# Mutational analysis of a minibinder against a *Leucobacter* repressor-like protein

The target was the tetracyclin repressor-like C-terminal domain-containing protein from a *Leucobacter* species.

Target sequence: MMEHILQESVAAVEKINKLDDAESRLATMITYFVPETPERMSVERARVGISTYSASDPEVHSFFRRLDPKMRAVVAAGLRGIVPTRNMENAIDFVRVWASGVVLLMIERAEVWEPQQRDKAVAFMREALSSFAYGRHQKGVPGKRPAESY

Starting minibinder sequence: SEIEEEIEETKEMIRETKRQMKKLERQAEKVDAKIKKLKAEGDPGNEEKIEKLIFKYEDIKYQHDLAKQRLERLREHLKYLKKQLKKEEAS

Co-folded model of the target and the binder:
Amino acid sequence: MMEHILQESVAAVEKINKLDDAESRLATMITYFVPETPERMSVERARVGISTYSASDPEVHSFFRRLDPKMRAVVAAGLRGIVPTRNMENAIDFVRVWASGVVLLMIERAEVWEPQQRDKAVAFMREALSSFAYGRHQKGVPGKRPAESY
Amino acid sequence: SEIEEEIEETKEMIRETKRQMKKLERQAEKVDAKIKKLKAEGDPGNEEKIEKLIFKYEDIKYQHDLAKQRLERLREHLKYLKKQLKKEEAS
Repeated sequence: MMEHILQESVAAVEKINKLDDAESRLATMITYFVPETPERMSVERARVGISTYSASDPEVHSFFRRLDPKMRAVVAAGLRGIVPTRNMENAIDFVRVWASGVVLLMIERAEVWEPQQRDKAVAFMREALSSFAYGRHQKGVPGKRPAESY
Repeated sequence: SEIEEEIEETKEMIRETKRQMKKLERQAEKVDAKIKKLKAEGDPGNEEKIEKLIFKYEDIKYQHDLAKQRLERLREHLKYLKKQLKKEEAS
């Protein structure tokens, strides 16, 4: 199970890197982190369950040390073309925190969790990405103060 | 151009990440040397201190792994930006 999860992260990066448009890369990244099927949800439930042993089991600790950088690579691949270099590490931190929170809520509320709640969480993350994304750039207007361009 | 500006920014971040990795390597070496020195002394009163140093060493190695992966991402992003620049120059 653990090795399969590591291989899925590597495969996700490779898949995302083959996509030519930013929206396809972003959508594929979101699907990687927020499962849409019971099978994918079962894998996430197992991963979260294993994580509770990370402090006491060296093999589990080593696994999560290996997994975290790979998951960050999946986010970076999904954000390529959307988030500029200067914002990328903060955007990765944001998406990783967001995804972890959504997955935990899906696990906790499985019997009452509705698909619309997943879609709402995704829409919120997409909207929040605007603070990291290209498009905060504005065409220069002579005399305009830089502080007004945020 | 904005792409050229981002290329230079990315190169600078690559250099900064390499410097961070070297700093973490030196810190790991110092902590490892302290662990080996305390183990060689053989004083059972040092066991708790050795455990704390082992946790510190493992944290430094984790931070180093994060920086290594960041470096790889920055190199991939630099390749992407250079391709985008060539597309702009061809149009």

All structures and binding effects described here were computed rather than measured, and they may be mistaken.

## 1. Y62D+R70M

Both mutations lay in the binder's second helix, where Y62 packed against target R65 and hydrogen-bonded to target D68, while R70 rested on target E89. With the starting design as the first incumbent, the pair sharply lowered predicted affinity. No reliable binding arrangement emerged. Placing an aspartate near an acidic target residue and removing a positive charge near another could each have contributed.

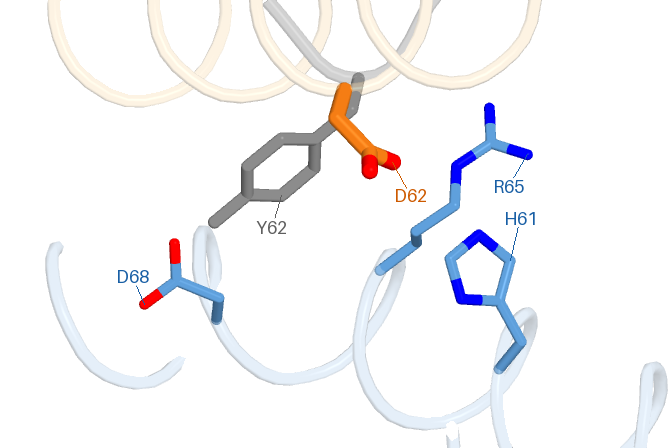
Y62D laid onto the incumbent's pose near target H61, R65 and D68, with the old side chain gray, the new one orange and target residues blue. These views use one predicted model apiece and draw its polar contacts as dashes; a bond that most other predictions lack is treated as absent in the text.

## 2. E2Y+E6L+K61R

Binder E6, in the first helix, packed against target P84, T85 and Y134 and hydrogen-bonded to the latter two, including the T85 backbone. E2 and K61 had no persistent partners. The mutant was predicted to be strongly destabilizing for binding. It could not be placed with confidence, plausibly because a leucine side chain cannot accept hydrogen bonds, although that mutation was not isolated.

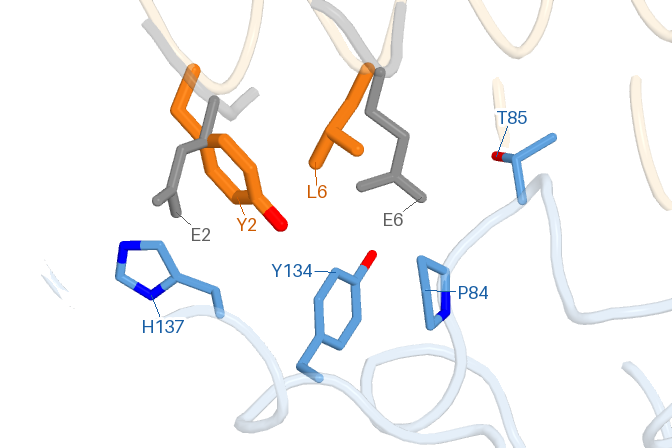
E6L and E2Y laid onto the incumbent's pose near target P84, T85 and Y134.

## 3. E6Q+L74F+L81Y

Here E6, with its bonds to target T85 and Y134, became an amide, and two second-helix leucines that only grazed target T85 became aromatic. The computed verdict was greatly reduced binding. The pose was again uncertain. Glutamine may have been a poor substitute for a carboxylate, or the rings may have crowded the interface.

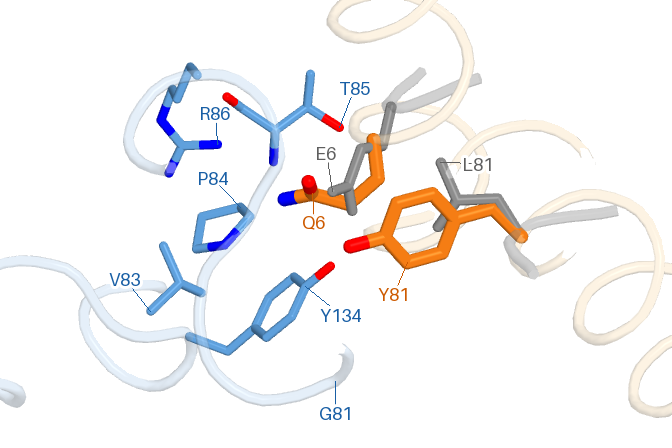
E6Q and L81Y laid onto the incumbent's pose near target P84, T85, R86 and Y134.

## 4. T10S+E58D

Binder T10 hydrogen-bonded to target T85 from the first helix, while E58 brushed target R65 from the second. After both were trimmed, the binder showed approximate parity with the incumbent in predicted affinity. The pose shifted: S10 had no steady partner, and E6 lost its bonds to target T85. Meanwhile, D58 met target H61, and binder E51 and F55 reached target P58. These gains may have offset the losses. Neither mutation was retained.

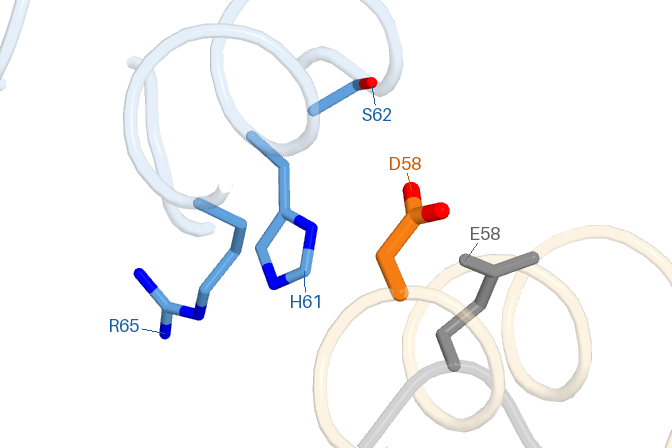
E58D with target H61, S62 and R65.

## 5. D65E+R70I

In the second helix, binder D65 lightly touched target P69, and R70 lay against target E89. The mutant was modelled as binding far less tightly than the incumbent. No dependable pose was found. Isoleucine offers an acidic partner neither charge nor reach, though the longer acid at binder position 65 may also have mattered.

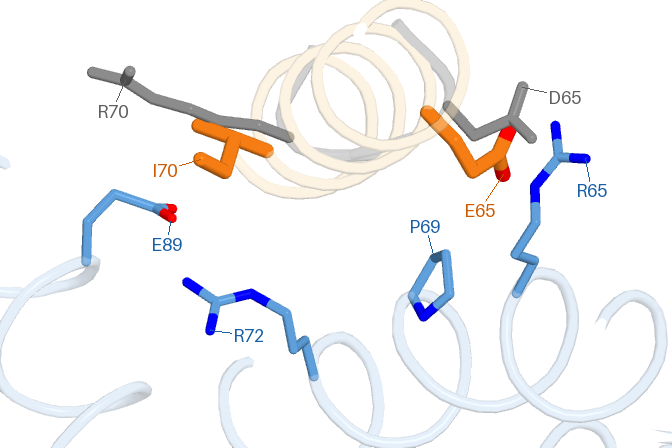
R70I and D65E laid onto the incumbent's pose near target R65, P69, R72 and E89.

## 6. R70N

This mutation alone replaced the arginine beside target E89 with a short, neutral amide. The mutant was expected to fall far short of the incumbent in binding. Its placement was unresolved, as with methionine and isoleucine here. Since a single change sufficed, arginine's length and positive charge were probably important, and their loss might also explain the earlier results at this position.

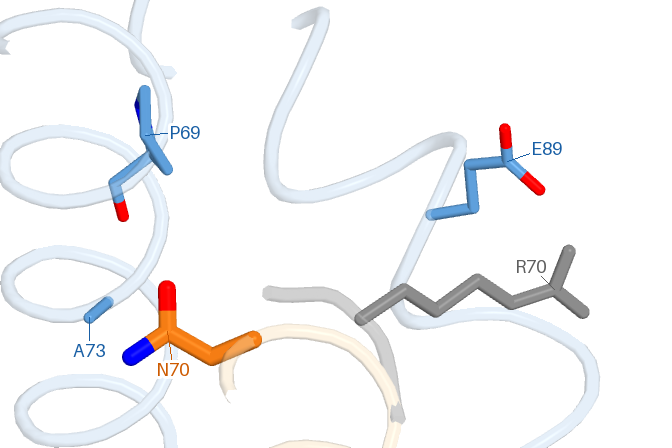
R70N with target P69, A73 and E89.

## 7. H77Q

Binder H77, late in the second helix, hydrogen-bonded to target T85. Relative to the incumbent, glutamine raised predicted affinity. Q77 kept the bond and added packing against the same threonine, although binder Y62 lost its bond to target D68. A flexible amide probably fitted beside T85 better than a rigid ring. This mutant became the incumbent.

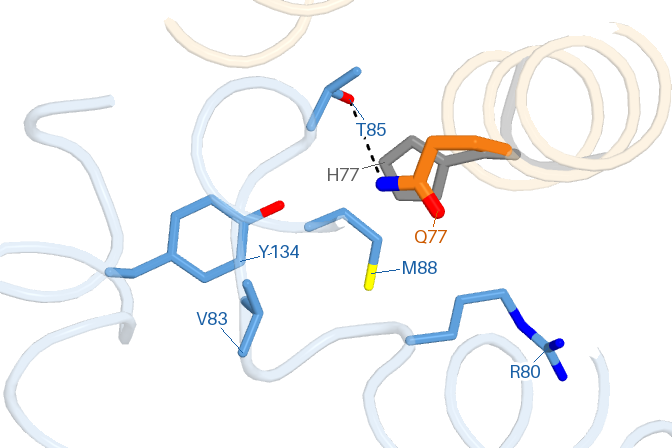
H77Q with target R80, V83, T85 and M88.

## 8. L74Q

Binder L74 made only glancing contact with target T85. Its replacement by glutamine was computed to be destabilizing for binding. Q74 found no stable partner, and Q77 lost its bond to target T85, although binder M13 gained contact with target R86. The leucine may have supported the geometry around position 77, and it was kept.

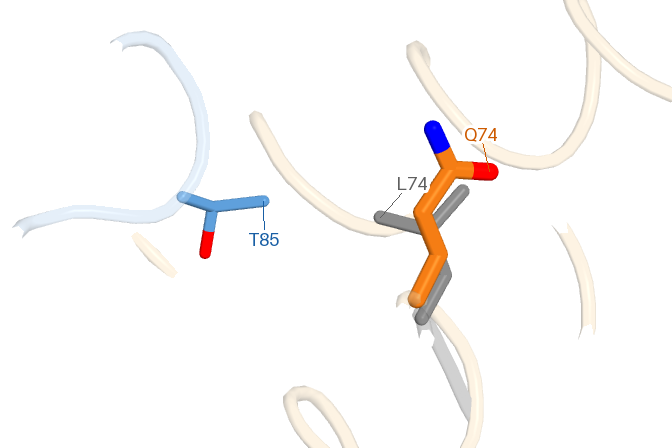
L74Q with target T85.

## 9. E6D+Y62M+R73F

Binder E6 bonded to target T85 and Y134, and Y62 rested on target R65. R73, in the second helix, formed a salt bridge with target E89 and packed against target A76, I92 and the similarly charged R72. The predicted verdict was reduced binding. In a shifted pose, D6 preserved the hydrogen bonds, F73 met target A76 and M88, and binder R70 bridged to target E89. M62 scarcely reached target R65, a possible cost that could not be separated from the other changes.

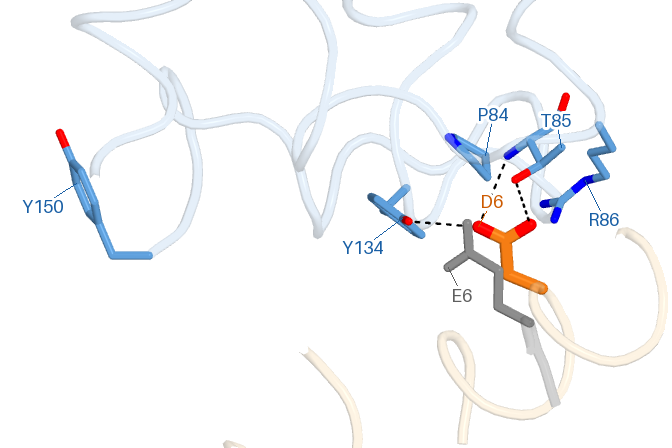
E6D with target P84, T85, R86 and Y134.

## 10. E6F+M13T

Both mutations altered the first helix, where E6 bonded to target T85 and Y134 and M13 packed on target T85. The binder then showed a predicted loss in affinity relative to the incumbent. T13 still touched the threonine, but F6 merely packed against target Y134, and binder Q77 lost hold of target T85. A ring evidently could not replace the polar interactions, though M13T may have shared the cost.

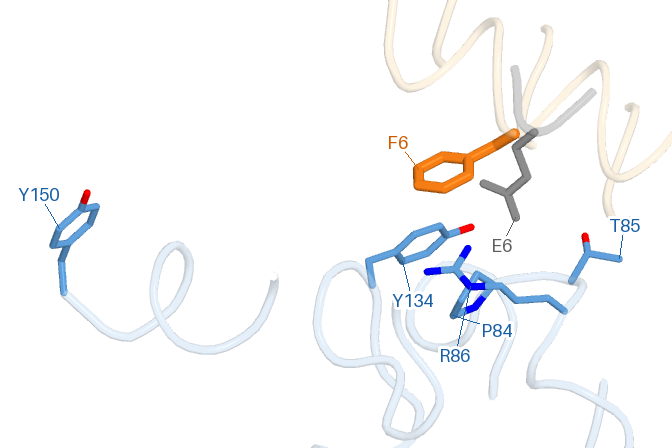
E6F with target P84, T85 and Y134.

## 11. T10K+R73N

Binder T10 packed against and hydrogen-bonded to target T85, while R73 spanned target R72, A76, E89 and I92. The modelled complex bound much less tightly than the incumbent's. It had no well-defined arrangement. Lysine may have been too long for the space beside T85, and asparagine too small to cover the surface that arginine had occupied.

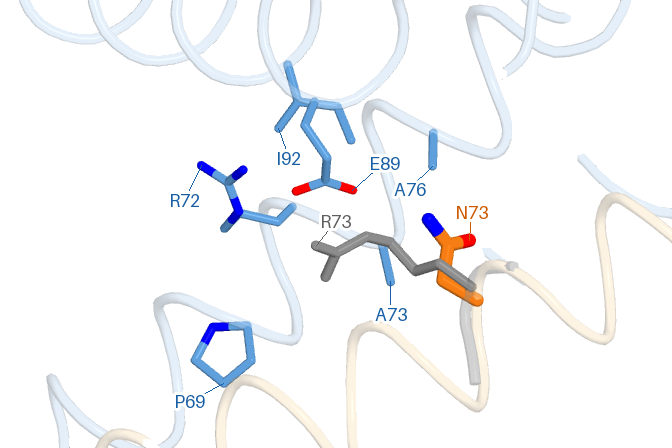
R73N laid onto the incumbent's pose near target R72, A76, E89 and I92.

## 12. E6D+D59R+R73W

This mutant altered E6, bonded to target T85 and Y134; D59, which skimmed target R65; and R73, situated between target E89 and R72. It was expected to surpass the incumbent in binding. D6 kept the hydrogen bonds, R59 remained peripheral, and W73 packed on target A76, T85 and M88. Binder Y62 regained its bond to target D68, while E9 lost a salt bridge to target R86.

Tryptophan plausibly covered a nonpolar patch while removing repulsion from target R72. Phenylalanine should also have relieved that repulsion, however, so ring size or the accompanying mutations probably mattered too. All three mutations entered the incumbent.

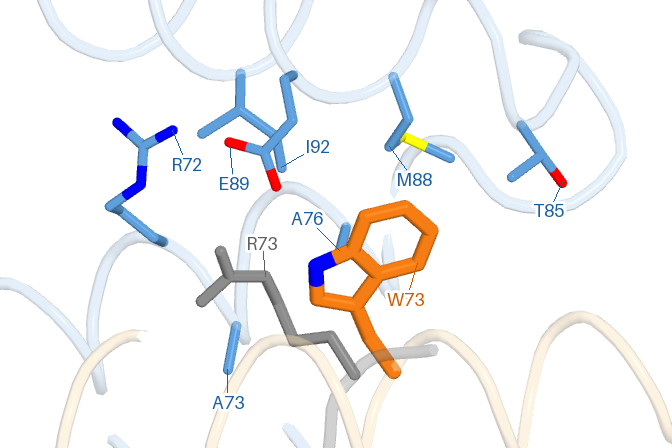
R73W with target R72, A76, T85, M88 and I92.

## 13. E2Q+E58W+Y80L

Binder E2 now formed a salt bridge with target R86 and touched target Y134. The backbone of E58 bonded to target R65, and Y80 lay on the target loop residues R80 and G81. Together, the mutations markedly lowered predicted affinity. W58 packed on target H61 and R65, but the pose moved, Q2 disengaged, L80 only brushed target G81, and D6 lost its bonds to target T85. The new packing apparently could not compensate, and the mutant was discarded.

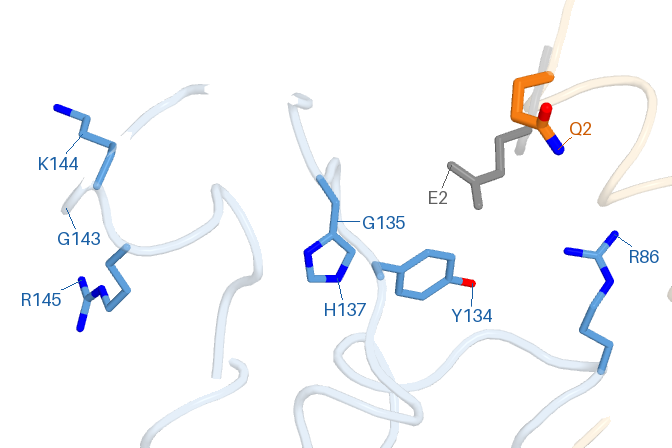
E2Q with target R86, Y134 and G135.

## 14. D65F+Q77I

Binder D65 sat at the fringe of target P69, and Q77 hydrogen-bonded to target T85. This pair was predicted to destabilize binding. F65 packed on target R66 and P69, and I77 on target R80 and M88, but the bond from position 77 disappeared, as did binder Y62's bond to target D68. Added hydrophobic contact seemingly did not repay the lost polar interactions.

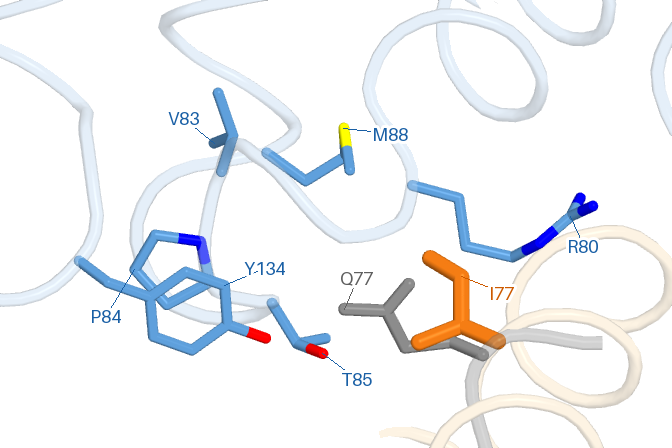
Q77I with target R80, V83, T85 and M88.

## 15. Y80F

This mutation removed the hydroxyl from the binder ring lying against target R80 and G81. The computed verdict was essentially unchanged binding. F80 made the same contacts, suggesting that the ring supplied the useful interaction. The incumbent kept its tyrosine.

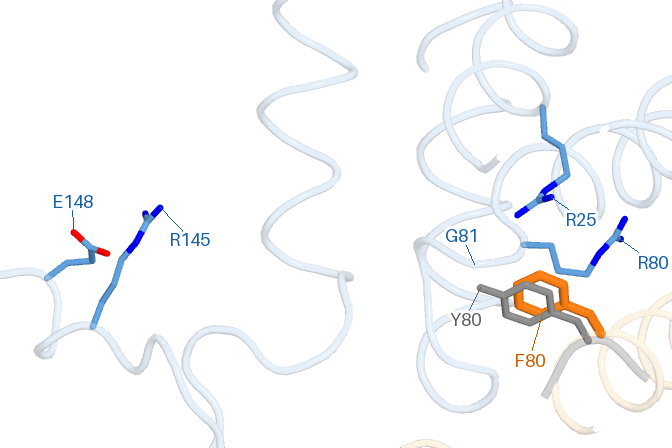
Y80F with target R25, R80 and G81.

## 16. E9A+L66D+Y80R

Binder E9 packed on target R86, L66 on target P69, and Y80 on target R80 and G81. After these mutations, the binder showed a large predicted loss in affinity. No trustworthy pose remained. An aspartate facing the nonpolar target proline and an arginine facing another arginine were both plausible causes.

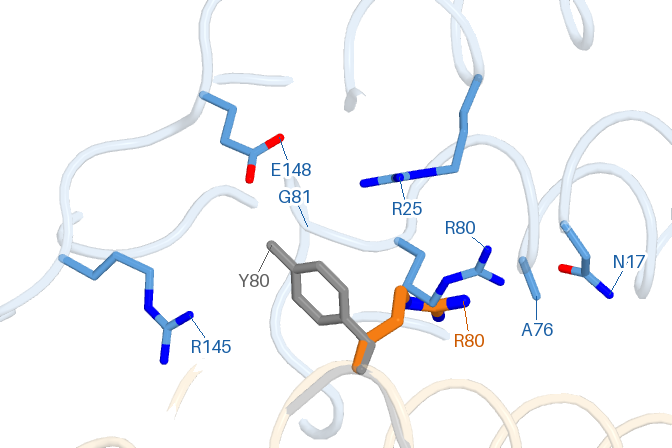
Y80R laid onto the incumbent's pose near target R25, R80 and G81.

## 17. E9V+Q69N

Binder E9 contacted target R86 from the first helix, and Q69 contacted target P69 from the second. The mutant was modelled as binding about as tightly as the incumbent. V9 packed on target T85 and R86, and N69 stayed on the proline, suggesting that neither position required its original side chain. The mutations were not carried forward.

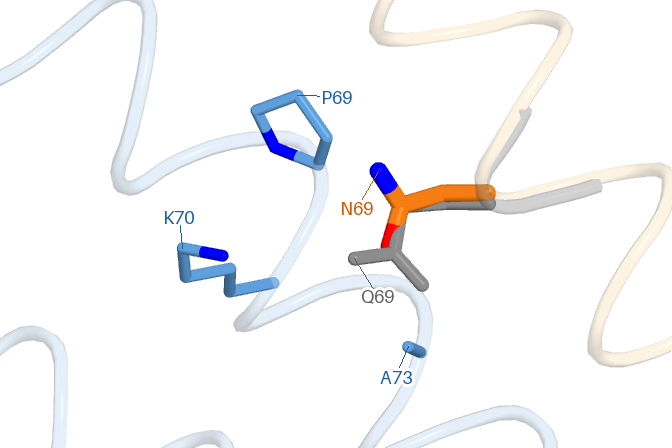
Q69N with target P69, K70 and A73.

## 18. F55K+Q69S

In the second helix, binder F55 had no lasting target contact, while Q69 packed on target P69. The mutant was expected to outperform the incumbent in binding. K55 remained unengaged, whereas S69 kept the packing and added a hydrogen bond to the target P69 backbone. Binder W73 exchanged contact with target T85 for I92, as it had in the preceding mutant. The new bond was thus the likelier explanation, although a contribution from F55K could not be excluded. Both mutations were retained.

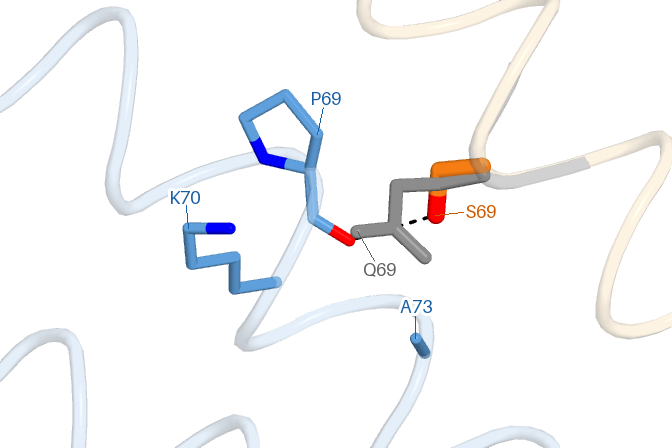
Q69S with target P69, K70 and A73.

## The final design and the target's preferences

The best design carried E6D+F55K+D59R+Q69S+R73W+H77Q. It had a confidently modelled interface and was predicted to bind far better than the starting design.

Final sequence: SEIEEDIEETKEMIRETKRQMKKLERQAEKVDAKIKKLKAEGDPGNEEKIEKLIKKYERIKYQHDLAKSRLEWLREQLKYLKKQLKKEEAS

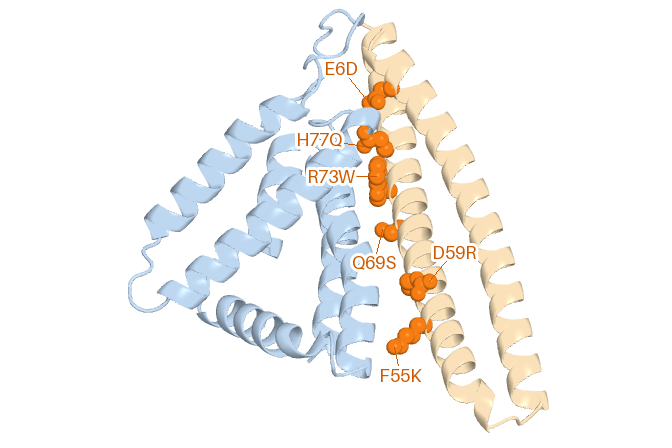
The final complex, with the target pale blue, the binder pale orange and side chains differing from the start as orange spheres.

The predictions favored a hydrogen-bond network around target T85, supplied by a carboxylate at binder position 6, threonine at 10 and glutamine at 77. Nearby, binder E2 paired with target R86, and L74 appeared to provide indirect support. Arginine at binder position 70, which ultimately formed a salt bridge with target E89, was the clearest requirement.

Along the second helix, the preferred design placed tyrosine at 62 against target R65 and D68, leucine at 66 and serine at 69 against target P69, and tryptophan at 73 over target A76, M88 and I92. Either tyrosine or phenylalanine at 80 suited target R80 and G81. Several of these preferences rested on combined mutations and remained tentative.

The predictions argued against neutral replacements for binder R70, a polar replacement for L74 and, less directly, hydrophobic residues at binder positions 6 and 77 or like charges facing the target. Extra packing generally did not help when it came at the expense of the hydrogen bonds to target T85.